Q: The target is a DUF1415 domain-containing protein from Saprospirales: MNAQDYIAHTRRWLEQIVIGLNFCPFAAKPYRLGQVRIQVSEATTTEGLSADLIAEGEYLISRPWKEVETTLLIHPHVLSNFFDYNGYLREVEALIIEENWEGVLQVASFHPDYQFGGEAPDAVSNYTNRSPYPMLHLIREERLEAALEHYEAPEDIPNRNIARLEAMGRTGILDLLHQIKSKSKT

The starting minibinder is: RSLRERFRRALRQAINLLRYFRARRRDRDGEDDEDDFRYSPDFIIFRVLLRRAVRLLRRYLRERRR

The predicted pose of the binder on its target:
Amino acid sequence: MNAQDYIAHTRRWLEQIVIGLNFCPFAAKPYRLGQVRIQVSEATTTEGLSADLIAEGEYLISRPWKEVETTLLIHPHVLSNFFDYNGYLREVEALIIEENWEGVLQVASFHPDYQFGGEAPDAVSNYTNRSPYPMLHLIREERLEAALEHYEAPEDIPNRNIARLEAMGRTGILDLLHQIKSKSKT
Amino acid sequence: RSLRERFRRALRQAINLLRYFRARRRDRDGEDDEDDFRYSPDFIIFRVLLRRAVRLLRRYLRERRR
């Protein structure tokens, strides 16, 4: 599978799940305007992934937000185990501090086997963060803050997402996720 | 919206998200670890709202002195 396949599946996930089910209400506009950068890390080690994360963070900061509002860094060849991935996020936090990104960038987590603390592995609520591949979402704090200023009741987003997933049921969301990786017509 | 209203709004939103995180953890025996949520989009929203509330409060207090 090449980088374009990972990117194509991720675009379908964004369109059909993240935006289509309104899991992130701030995603539709930047996606429609071509402002979401999607990159693939070829790293096979966490050291390599961290180097790619630093490069993508520097790139994001160097560009106007109207050109690149946010970046998804797909890493299909490292941290396939969710608990290793979740442990690595402590390194991401340290990296944010070391690179002086505090108040500038945030990194959100997405993983095929994502599991929220306090949830069973098969809880449907985990699916808000179950992406087709492991990835790191680089977010500009200033852009998220601006979006939040004009959005009514952002504190209700998690419960609305859970309610949507509960209404669909596990079979419903699994069918969508399987279709995203299908080579059939979209 | 005035600075005071914007501060109260941001603070209320942050507090409501914190209550959400507490509600999700209460059935997890022996694992009351905030790190489980630190990198979720919901926690990032909470962090940004809290930072915003602090900024608005600082600005409000400066403007009151004048």

A: All structures and binding effects here are computed predictions, not measurements.

Q: Does the binder mutant D35S+R38T gain or lose affinity for the target?

A: Neither; predicted affinity is about the same. The binder's loop gives up salt bridges from D35 to target R90 and from R38 to target E93, and the shorter side chains hardly reach those partners. These bridges seem dispensable, so the parent sequence stays.

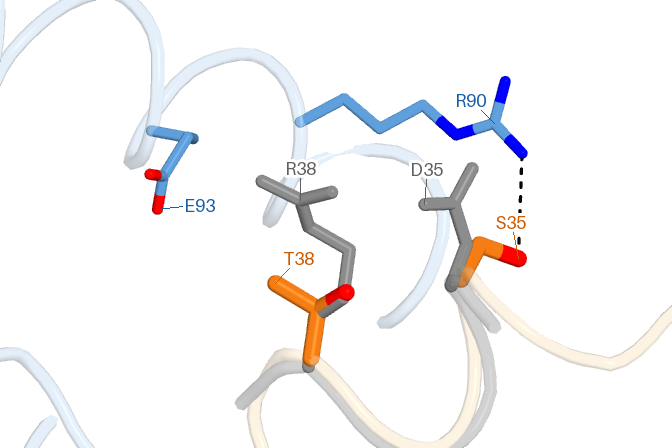
D35S+R38T beside target R90 and E93, with old side chains gray, new ones orange and target residues blue. Only one of the repeated predictions is pictured each time, with dashes for its possible hydrogen bonds; the description keeps to bonds found in a majority of the models.

Q: Does R52F make this a weaker binder?

A: Not weaker, just about equivalent in the model, so it is not kept. In the binder's second helix, phenylalanine still lies against target E145 and E149 but loses arginine's salt bridges to them. Covering that surface may matter more than pairing charges.

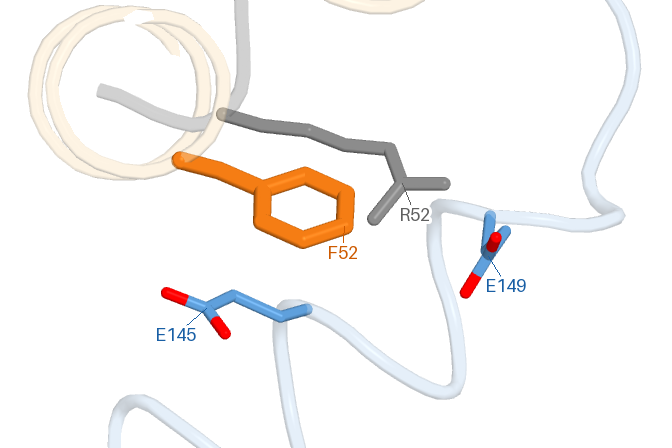
R52F with target E145 and E149.

Q: What happens to binding with R24Y+F37W?

A: Predicted binding stays put, as does the parent sequence. In the binder's first helix, Y24 replaces a salt bridge to target E119 with a hydrogen bond. In the loop, W37 loses phenylalanine's contact with target F116, apparently at little net cost.

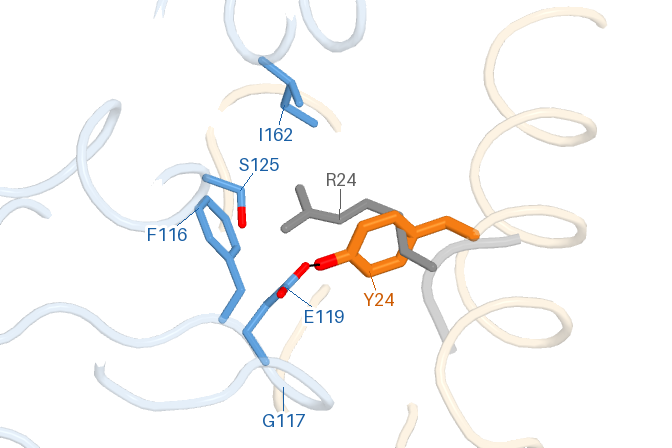
R24Y near target F116, G117 and E119.

Q: What would you expect from I45M?

A: Expect stronger binding, so this becomes the parent sequence. Both side chains rest on target L148 from the second helix, and the contacts do not explain the gain. Flexible, unbranched methionine may simply fit this hydrophobic spot better.

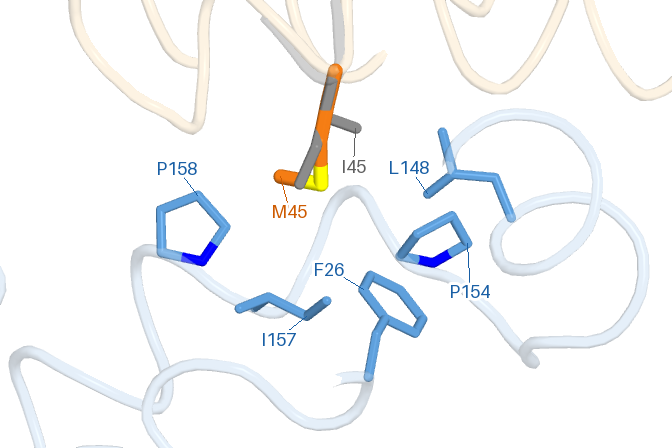
I45M among target F26, L148, P154, I157 and P158.

Q: Tell me plainly whether R47K helps or harms binding.

A: Neither, really, by prediction, and it is not adopted. Lysine keeps arginine's hydrogen bond from the second helix to target Q106, so either donor seems adequate.

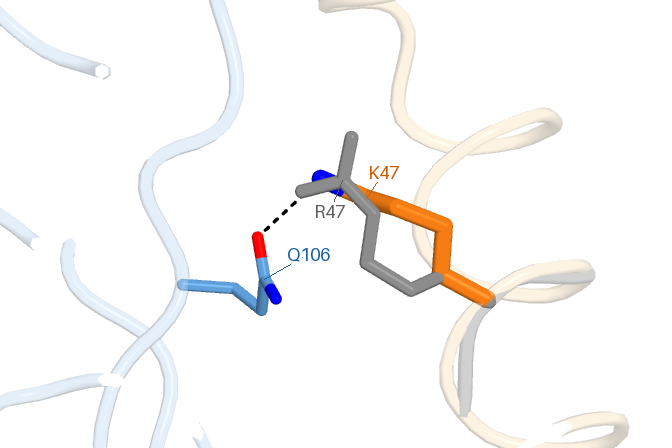
R47K with target Q106.

Q: Does Y39H gain or lose affinity?

A: It gains predicted affinity and is carried forward. Like tyrosine, this loop histidine touches target L89 and hydrogen-bonds to E93 and S109. It trades contact with target R90 for V92 and adds a hydrogen bond to the backbone of V107. The smaller ring probably sits better beside the target's strand. Binder M45 also picks up target P154 and P158.

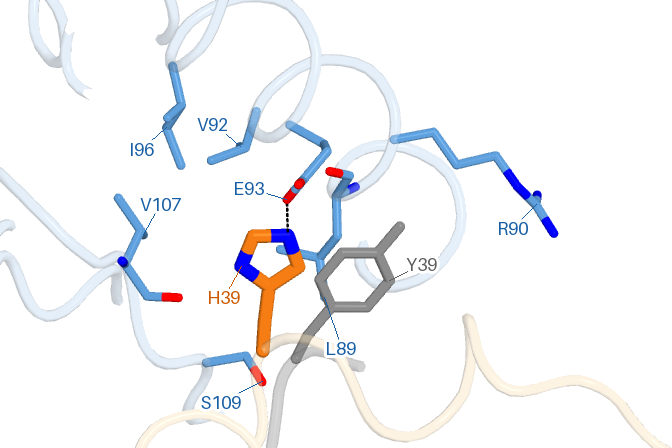
Y39H among target L89, V92, E93, V107 and S109.

Q: Does L17W weaken the binder?

A: Yes, it is predicted to be much weaker, and is dropped. Leucine in the first helix lies against target E155 and P158. Tryptophan reaches P154 as well, but binder M45 loses both prolines. The bulky ring probably crowds out a better-fitting neighbor.

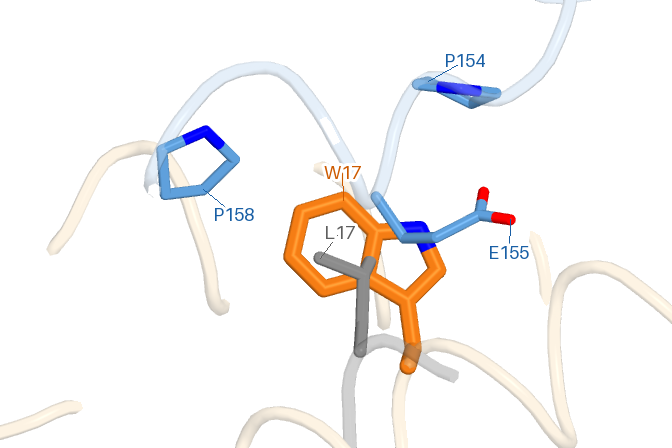
L17W against target P154, E155 and P158.

Q: What happens with F21L+F37N?

A: Predicted binding increases, and both join the parent sequence. Position 21 in the first helix has no lasting target contact either way, while N37 only grazes target F116, where phenylalanine had packed, and G117. The contacts do not explain the gain, and neither mutation can be credited alone.

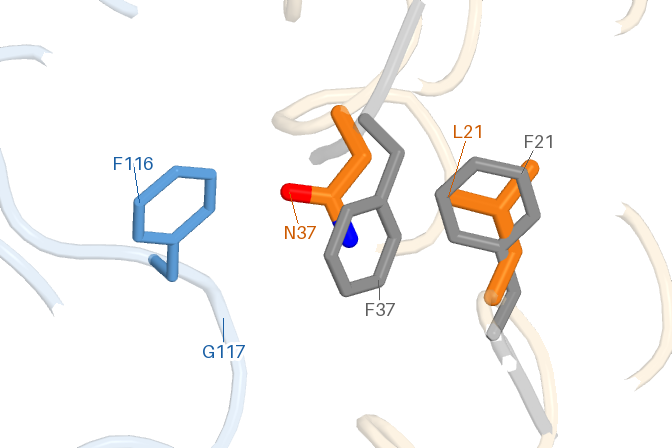
F21L+F37N, with target F116 and G117.

Q: What would you expect from R25A+R52F?

A: Expect roughly unchanged binding, so neither is kept. Position 25 in the first helix does not consistently touch the target before or after. F52 again keeps the packing on target E145 and E149 without the salt bridges.

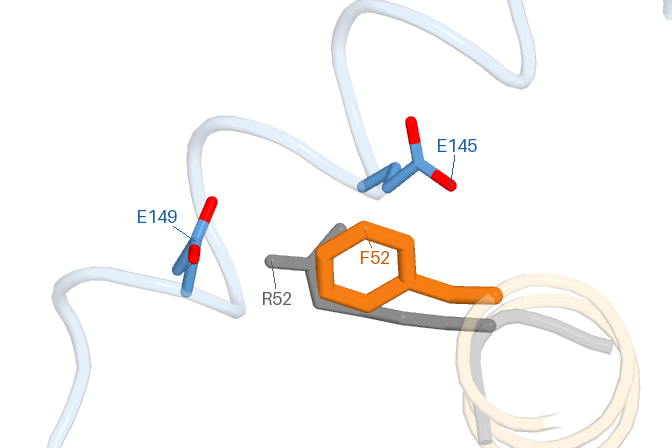
R52F beside target E145 and E149.

Q: Does Y20F+P41F help or harm?

A: It helps in the model, giving a new parent sequence. In the first helix, F20 keeps target P158 and N159 and adds I162. In the second, proline touched target N129, whereas F41 reaches C24, F26, I139 and L144. Filling that hydrophobic pocket is a plausible reason, though the two mutations are not separated.

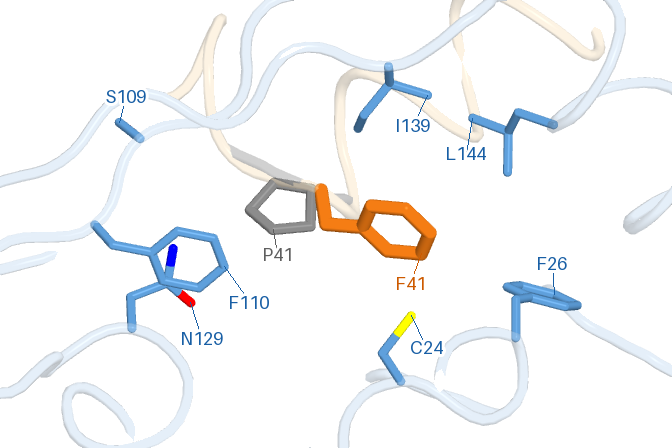
P41F among target C24, F26, N129, I139 and L144.

Q: Does R28S+R47K gain or lose affinity?

A: Neither; computed affinity holds about level, and the parent sequence stands. Serine in the loop all but loses arginine's contact with target G118, which looks peripheral. K47 again preserves the hydrogen bond to target Q106.

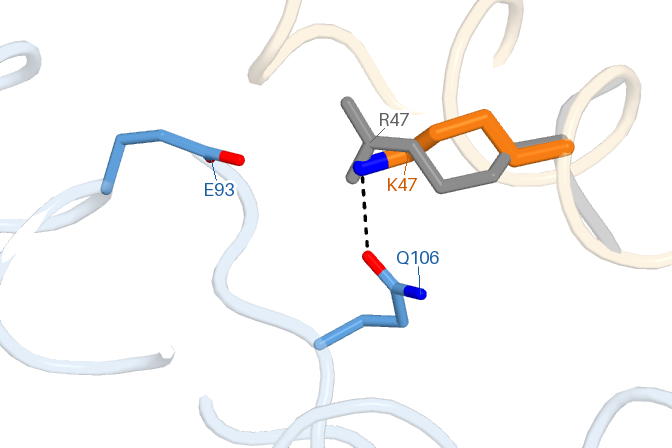
R47K near target E93 and Q106.

Q: Is R24Q+I44T a weaker binder?

A: Yes, far weaker by prediction, and it is discarded. Q24 still touches target F116 but loses E119, salt bridge included. In the second helix, smaller, polar T44 keeps target Q106 but loses isoleucine's packing on A108. Either loss could be responsible.

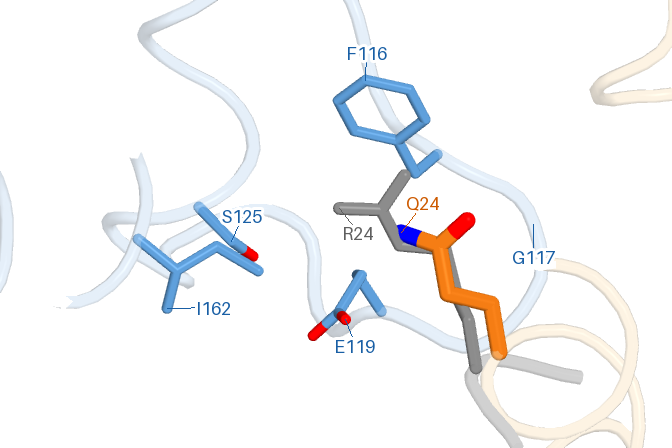
R24Q near target F116, G117 and E119.

Q: What happens with R24K+H39K?

A: Predicted binding decreases sharply, so the parent sequence remains. K24 touches target F116 and E119 but forms no salt bridge, despite its charge. K39 gains a salt bridge to target E93 and a hydrogen bond to Q106, but loses histidine's bond to the V107 backbone. Meanwhile, binder R38 and R47 lose their own bonds to E93 and Q106, so lysine may merely take over its neighbors' partners. The blame cannot be divided between the mutations.

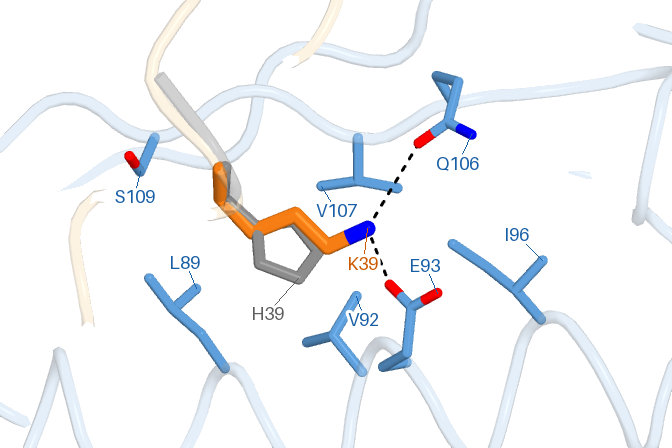
H39K among target L89, E93, Q106, V107 and S109.

Q: What would you expect from R9E+F20Y?

A: Expect weaker binding; the pair is not kept. From the first helix, R9 donates hydrogen bonds to the backbone of target E149 and Y151. Glutamate cannot, and it brings negative charge to an acidic region. Y20 touches the same target residues as F20, which makes R9E the likelier cause, although the hydroxyl may cost something too.

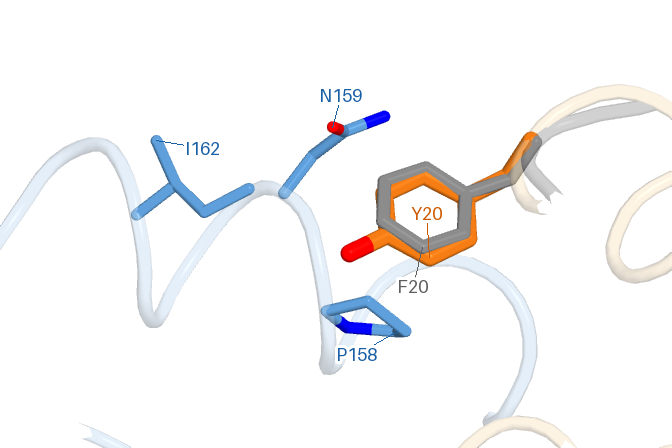
F20Y with target P158, N159 and I162.

Q: Does R6W+R28K help or harm?

A: Neither, really, in the model, so the parent sequence is unchanged. W6 in the first helix exchanges a salt bridge to target E149 for packing against it, and K28 lets go of target G118. Both positions appear tolerant.

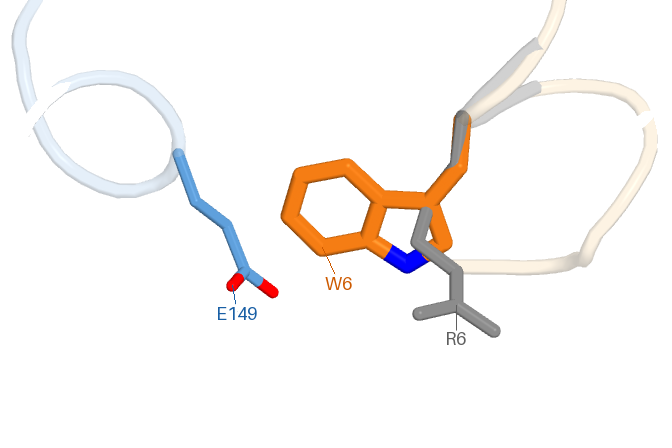
R6W with target E149.

Q: Which design is best overall?

A: The one carrying Y20F+F21L+F37N+Y39H+P41F+I45M. It is predicted to bind far better than the start, with a confidently modeled interface: RSLRERFRRALRQAINLLRFLRARRRDRDGEDDEDDNRHSFDFIMFRVLLRRAVRLLRRYLRERRR

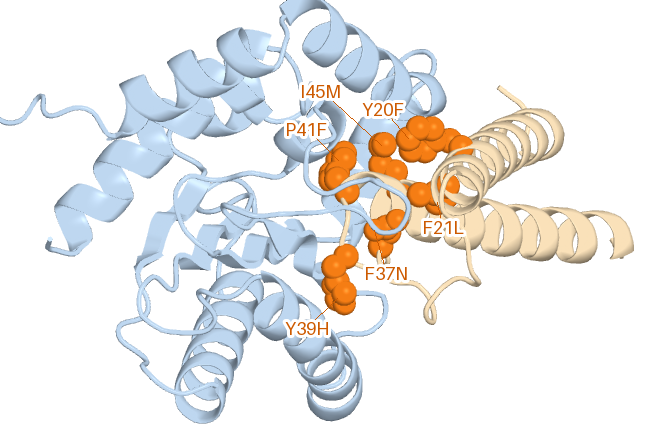
The final complex, with the target pale blue, the binder pale orange and side chains that differ from the start as orange spheres.

Q: What does this target want from a binder?

A: The predictions favor well-fitted hydrophobic side chains: methionine at binder position 45 against target L148, I157 and P158, and leucine at 17 beside P158. In the loop, they favor histidine at 39, bonding to target E93, V107 and S109. Those preferences rest on single mutations.

Paired mutations suggest, less firmly, phenylalanine at 41 in the pocket around target F26, phenylalanine at 20 by target I162, and isoleucine at 44 over target A108. They also point to arginine at 9 for the target backbone, and to a side chain at 24 that bonds to target E119, as arginine and tyrosine do. Salt bridges from binder positions 6, 35, 38 and 52 appear optional.

The models argue against tryptophan's bulk at 17 and, with the causes less certain, against glutamate at 9, glutamine or lysine at 24, lysine at 39 and threonine at 44.